Reading a minibinder's interface with a KilAC domain protein

The target is a phage antirepressor KilAC domain-containing protein from Eubacteriales, possibly just one domain of it. The site considered here is a helical stretch near its C-terminus, together with a short helix end and loop from earlier in the chain.

Target sequence: MNQIASSKNSLLVREVAKVISKSNGIIIGEKRLYEKLRVWGLVFKNSTEPKQFAVEKGYLETVEGTRETSTGVFTYRTTRVTGKGQEYILKRLLKEEEEQLSMLS

Starting binder, 74 residues: SLSEATMRFLRTLNTILNFLERRKKKSPRFRRLERRLRRLERELRRGGLSPAEQRAIREEMMDIIQEMIDVNEQ

Folding the sequences together gives this model.
């Protein structure tokens, strides 16, 4: 599988979900994390494609690759989360935890 | 003891700190912020605070995290 170079320390969205789940006791899978990314305006609805805002801020990137098959060369695009994006996601999740705590009072 | 929601807040905070601490070298400002953050974490874990006091501490902790993120981007 051929991939165009991605930024240093980038992760797939599912890899970010695993890190979050292992590190802080929040069980979040790839689907739920994408739902949050869509709600936060980083990804198009019903898609894994980053919005322009997320790319411009350096939170998400798209890595293109090619695969040769018997019928031709196909391109594919994969969404990755930059180091800056990982910090942003974790900060947003922390803010959501604070909002939940406020509703308990 | 701490509620599950408060425990998740503190675990998420620790995850952010682990990401931020991966920098090769930390400035004196970053280290000062980290020490203050750890002190506030200990205050929350100690208990005995009113809901308003706990909220004020959590809000201060979020401000410190943002400042640490900003320092890391320089």
């Amino acid at each position: 599988m051929n991939q165009i170079a991605s930024s240093k320390n980038s992760l797939l969205v599912r890899e970010v979900a695993k890190v979050i789940s292992k590190s802080n006791g929040i069980i979040i899978g790839e689907k739920r994390l994408y739902e949050k990314l869509r709600v936060w305006g980083l990804v198009f609805k019903n898609s894994t494609e980053p919005k322009q805002f997320a790319v411009e801020k350096g939170y998400l990137e798209t890595v293109e690759g090619t695969r040769e098959t018997s019928t031709g060369v196909f391109t594919y695009r994969t969404t990755r989360v930059t180091g800056k994006g990982q910090e942003y996601i974790l900060k947003r999740l922390l803010k959501e935890e604070e909002e939940q705590l406020s509703m308990l009072s | 003891s701490l509620s599950e929601a408060t425990m998740r807040f503190l675990r998420t905070l620790n995850t952010i700190l682990n990401f931020l601490e991966r920098r090769k070298k930390k400035s004196p400002r970053f280290r000062r912020l980290e020490r203050r953050l750890r002190r506030l974490e200990r205050e929350l874990r100690r208990g005995g605070l009113s809901p308003a006091e706990q909220r004020a501490i959590r809000e201060e902790m979020m401000d410190i995290i943002q400042e640490m993120i900003d320092v890391n981007e320089q």

All structures here come from models, and the binding effects are predicted from those modelled interfaces, not measured. Each candidate is compared with the parent sequence, the best design so far. At first this is the starting binder, which has no reliable placement on the target. Edits always refer to binder residues.

1. Q: What follows from A5→K and R8→L in the binder's first helix, with R55→L in its third? A: A predicted loss. Two arginines become greasy and an alanine gains a charge, but neither version docks convincingly, so contacts cannot explain the difference.

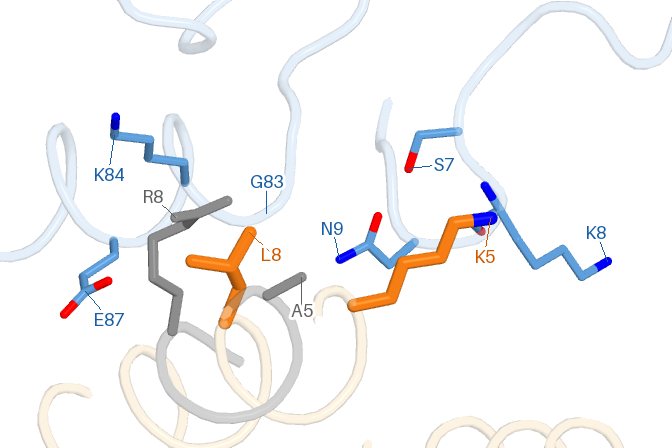
R8→L and A5→K near target K8, N9 and E87, with the designs superposed, old side chains gray, new ones orange and target residues blue. In every panel, a dashed line is a polar contact in that particular model; the text follows the consensus of the predictions, so the two can differ.

2. Q: How does the binder fare with F9→Y in the first helix and R58→E and I69→K in the third? A: The edits bring a predicted loss. They add a hydroxyl, reverse a charge and replace a hydrophobic side chain with a charged one, and the placement stays uncertain.

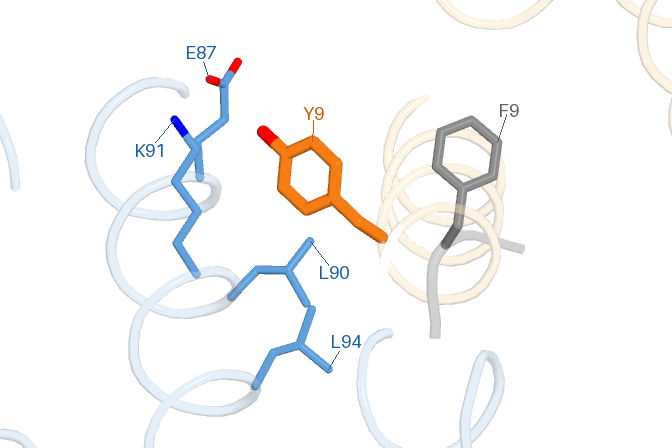
F9→Y near target L90, K91 and L94, with the designs superposed.

3. Q: What about F9→M, T12→I, F19→E and L20→E? A: Again the prediction is a loss. The first helix exchanges two large hydrophobic residues for acids, but with no dependable pose, no single edit can be blamed.

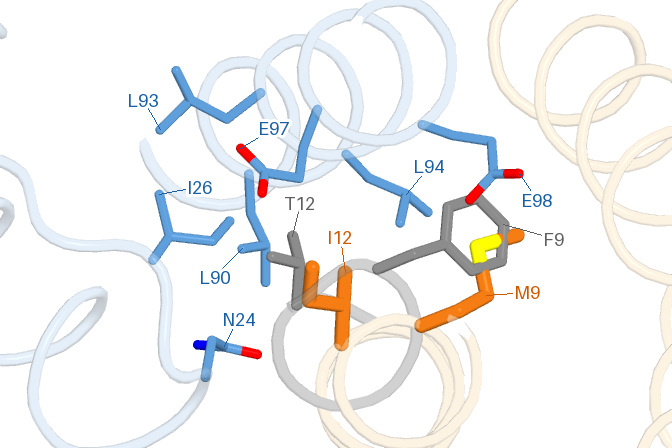
T12→I and F9→M near target I26, L93 and L94.

4. Q: What comes of T12→W, L13→Y and L20→R in the first helix, plus I69→Q in the third? A: This candidate shows a predicted loss. Bulky rings and more polar side chains leave the binder without a settled position.

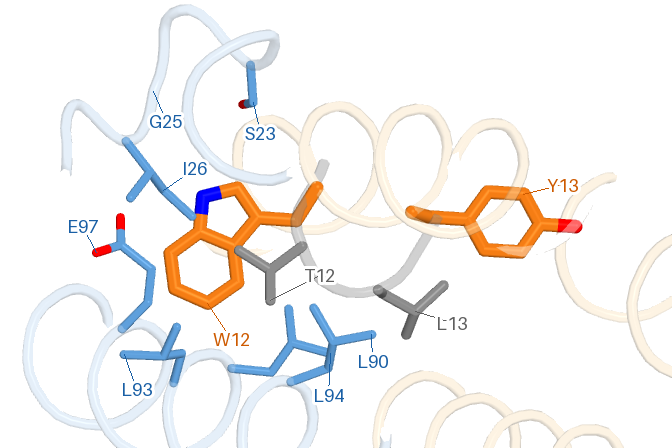
T12→W and L13→Y near target I26, L90 and L93.

5. Q: What does F9→L do alone? A: It gives a predicted loss. Leucine stays hydrophobic but lacks the ring's broad face. That could matter, though the docking is too uncertain to say.

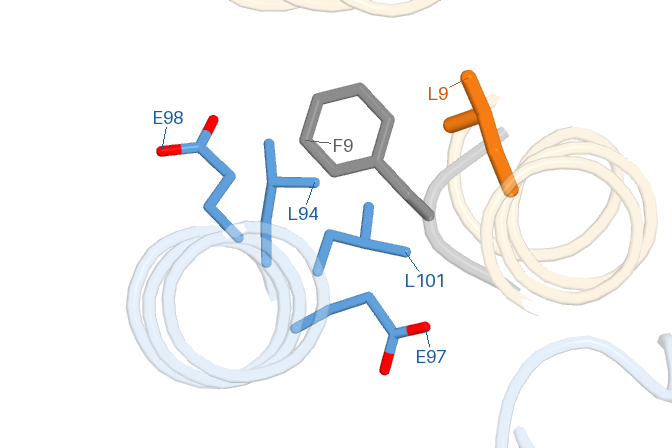
F9→L near target L94, E97, E98 and L101.

6. Q: Where do S3→D, A5→M and F19→Q lead? A: To a predicted loss. The first helix gains an acid and a flexible hydrophobic chain while losing a ring, and no trustworthy interface appears.

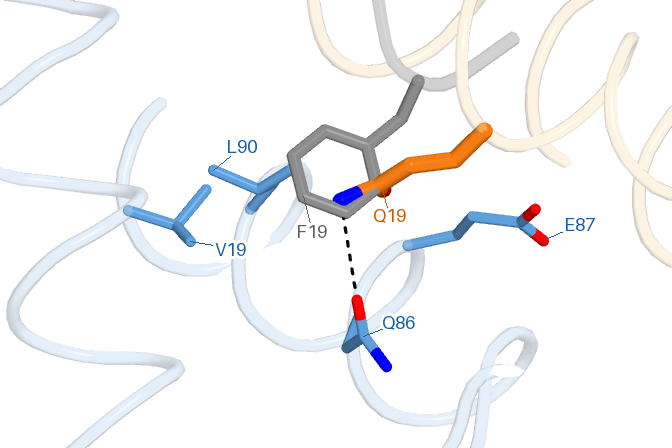
F19→Q near target Q86, E87 and L90.

7. Q: How do R11→M and F19→W in the first helix combine with M62→A and N72→Y in the third? A: A loss is predicted. Bulk is redistributed along both helices, but the pose remains unresolved and offers no explanation.

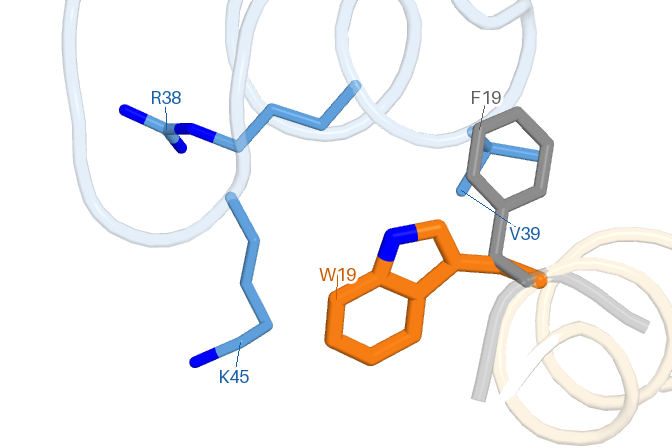
F19→W near target R38, V39 and K45, with the designs superposed.

8. Q: What is the effect of R8→E, F9→Y and R11→L in the first helix, with R55→E in the third? A: The result is a predicted loss. The binder becomes considerably more negative and still finds no clear seat. The starting sequence remains the parent.

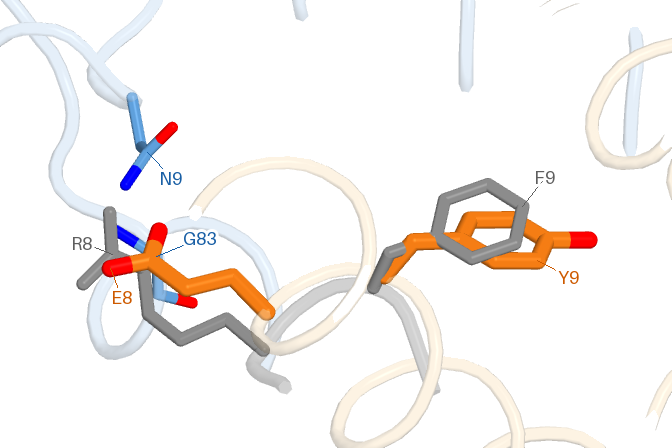
R8→E and F9→Y near target N9 and G83, with the designs superposed.

9. Q: What happens with Q66→D in the third helix? A: A large predicted gain, making this the parent sequence. Where there was no reliable pose, D66 now forms a salt bridge with target K91. An acid facing that lysine plausibly helps settle the binder's orientation, although the effect may go beyond the charge pair itself.

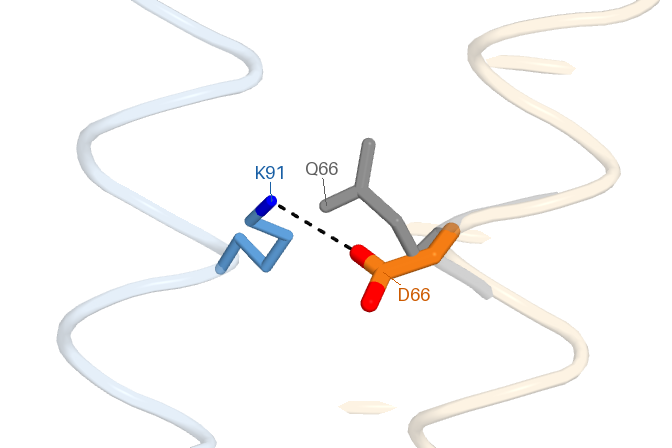
Q66→D beside target K91.

10. Q: What does L37→F do in the second helix? A: It causes a large predicted loss, and the parent stays. Neither side chain touches the target steadily, yet binder T12 loses its packing against target L93. The larger ring may disturb the binder's own fold and shift the first helix, but the contacts do not establish this.

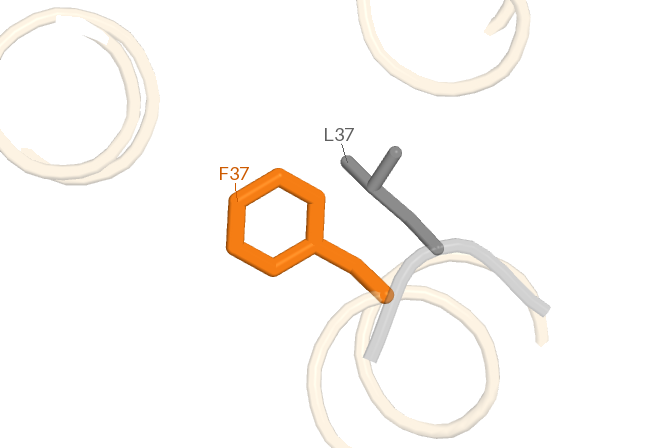
L37→F, with no target residue close enough to be drawn.

11. Q: How do R23→A in a loop and D66→N and E73→N in the third helix turn out? A: The prediction is essentially unchanged, so the parent is kept. Position 23 stops packing on target N9, and N66 only grazes target K91. Binder L20 and K24 also lose contact with target E87. However, removing E73 takes a like charge away from E87, which may offset these costs. Evidently the pose can survive without the D66 salt bridge.

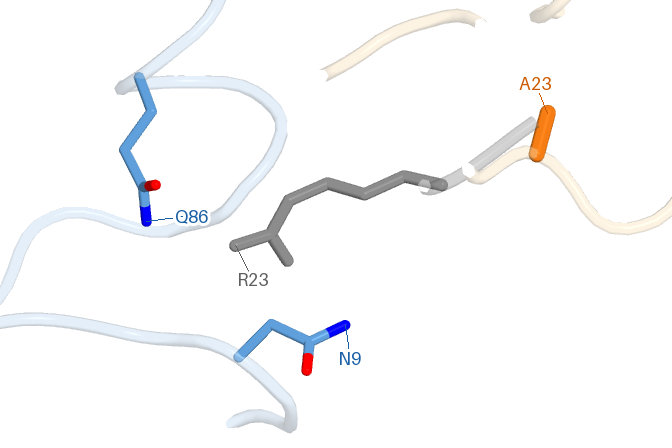
R23→A near target N9 and Q86.

12. Q: What results from T12→V and I16→L in the first helix, with Q54→I in the third? A: Together they yield a predicted gain and become the parent sequence. Valine resembles threonine in shape but has no hydroxyl. It gives up the hydrogen bond to target E97 while keeping a backbone-mediated one with target N24 and its packing on target L93 and L94, a greasy patch that may suit it better. Position 16 shifts from target L90 and L94 to L90 and K91, while position 54 has no steady contact before or after. Binder R8 gains a salt bridge to target E97 and I65 packs on target K91, though R11 and R55 lose hydrogen bonds. The credit cannot be divided among the edits.

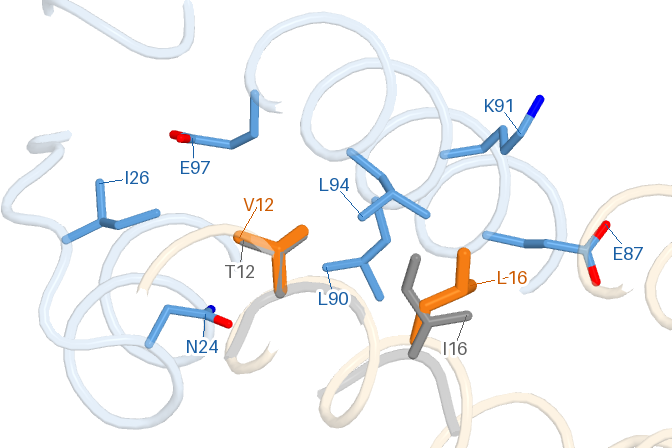
T12→V and I16→L near target N24, L90, K91 and L94.

13. Q: What about A5→P, V12→I and T15→A in the first helix, plus D66→Q in the third? A: No clear change is predicted, and the parent stands. P5 reaches target L104 as well as L101, and the longer I12 extends its packing to target I26 and E97. A15 rests on target N24, giving up threonine's hydrogen bond there and its packing on target S23 and L90. Q66 hydrogen-bonds to target K91 in place of the salt bridge. Broader packing may balance weaker polar contacts, and in this setting the original glutamine is tolerated.

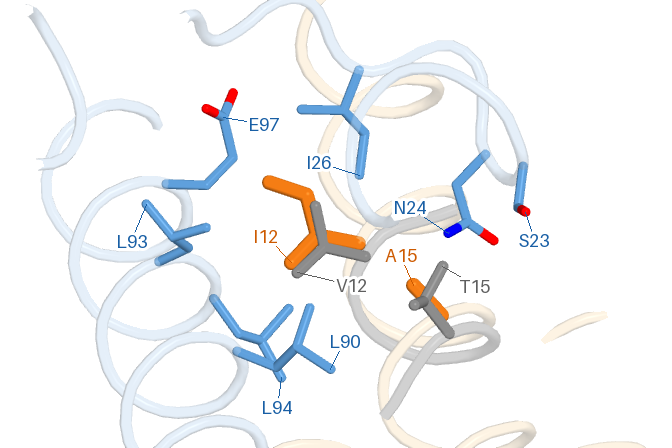
V12→I and T15→A near target N24, I26, L93 and E97.

14. Q: What does L2→V do at the start of the first helix? A: Predicted binding holds level, so the edit is not kept. Neither residue makes steady contact with the target. Binder R11 regains a hydrogen bond to the backbone of target N24, without evident benefit.

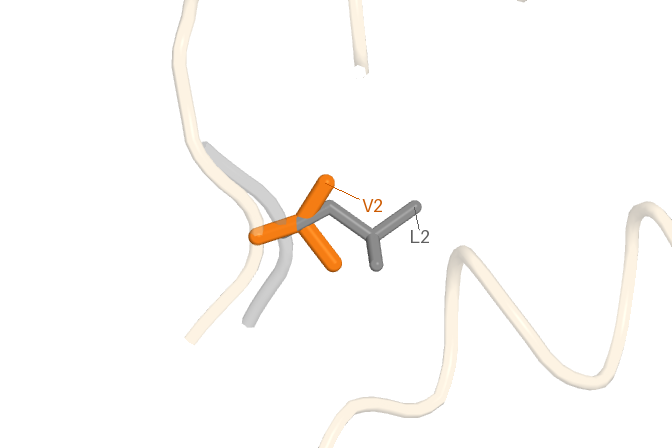
L2→V, with no target residue close enough to be drawn.

15. Q: How does a candidate with A5→L, T15→S and F19→Q in the first helix and I65→W in the third fare? A: It suffers a large predicted loss and is dropped. The binder no longer docks reliably. In the parent, A5 touches target L101, T15 hydrogen-bonds to target N24, F19 lies across target G83, Q86, E87 and L90, and I65 packs on target K91 and L94. Losing the ring could strip away packing, and tryptophan could crowd the interface, but neither cause is isolated.

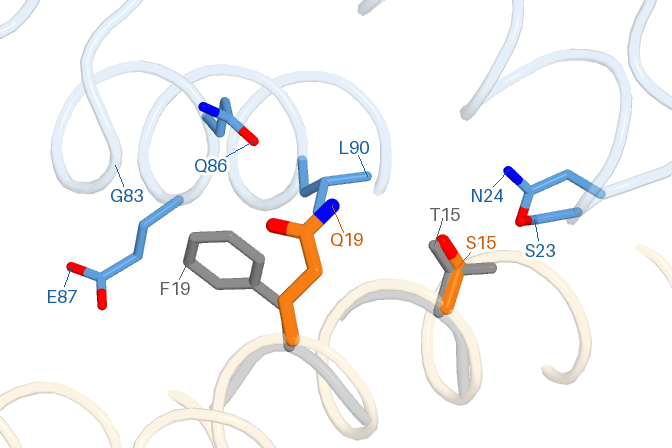
F19→Q and T15→S near target N24, Q86, E87 and L90, with the designs superposed.

16. Q: What follows from R58→I in the third helix? A: The predicted outcome is a draw, leaving the parent in place. Arginine forms a salt bridge with target E98 and packs on target L101, whereas isoleucine only packs on E98. Contacts also rearrange around binder L13, L16 and F19, perhaps compensating. The charge at position 58 appears dispensable.

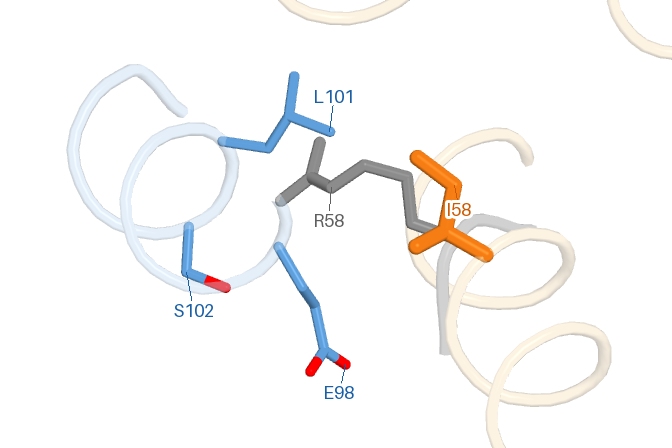
R58→I near target E98, L101 and S102.

17. Q: What comes of L2→V, T6→I and T15→A in the first helix, with E73→H in the third? A: A predicted gain, and all four edits are carried forward. V2 now packs on target L104, and I6 sits against target L101, which threonine only brushed. A15 again trades its hydrogen bond to target N24 for packing. H73 hydrogen-bonds to and packs on target E87, replacing an acid that probably repelled it, though binder L20, K24 and I69 lose their contacts with that residue. Since L2→V alone was neutral and T15→A appeared in a neutral candidate, I6 and H73 are tempting explanations, but neither is tested alone.

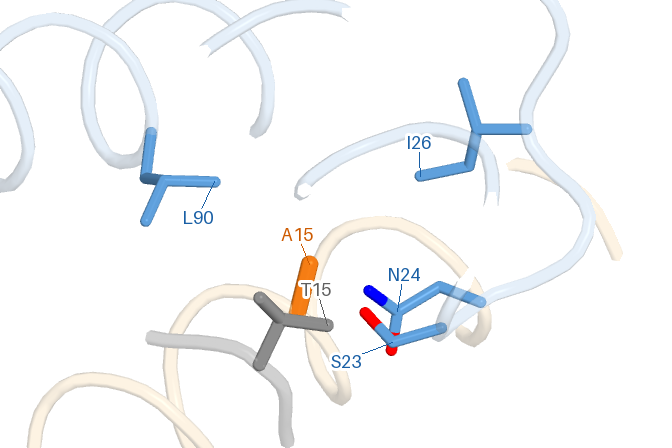
T15→A near target S23, N24, I26 and L90.

This last candidate is the best overall, with a confidently modelled interface and a large predicted gain over the start.

Final sequence: SVSEAIMRFLRVLNALLNFLERRKKKSPRFRRLERRLRRLERELRRGGLSPAEIRAIREEMMDIIDEMIDVNHQ

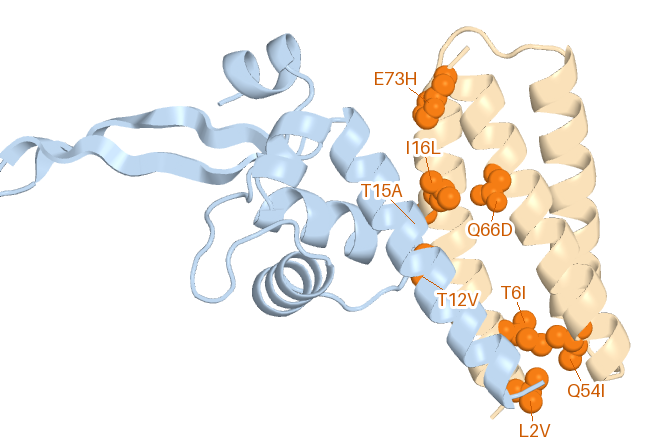
The final complex, with the target pale blue, the binder pale orange and side chains that differ from the start as orange spheres.

What does this target want? The predictions favor a binder whose first and third helices cover the target's hydrophobic strip of L90, L93, L94, L101 and L104. In the best model, phenylalanines at binder positions 9 and 19 supply broad faces, while V2, I6, V12, L16, M62 and I65 provide aliphatic packing. A small A15 and a hydrogen-bonding N18 meet target N24.

Around that strip, the predictions favor complementary polar partners. An acid at binder position 66 facing target K91 has the clearest single-edit support, although amides are tolerated in later combinations. Histidine at 73 suits target E87, and binder R8 and R58 pair with target E97 and E98, with R58 replaceable by isoleucine.

The predictions argue against phenylalanine at binder position 37, even though it lies away from the interface. More tentatively, they discourage replacing F9 or F19, putting tryptophan at 65, or leaving an acid facing target E87.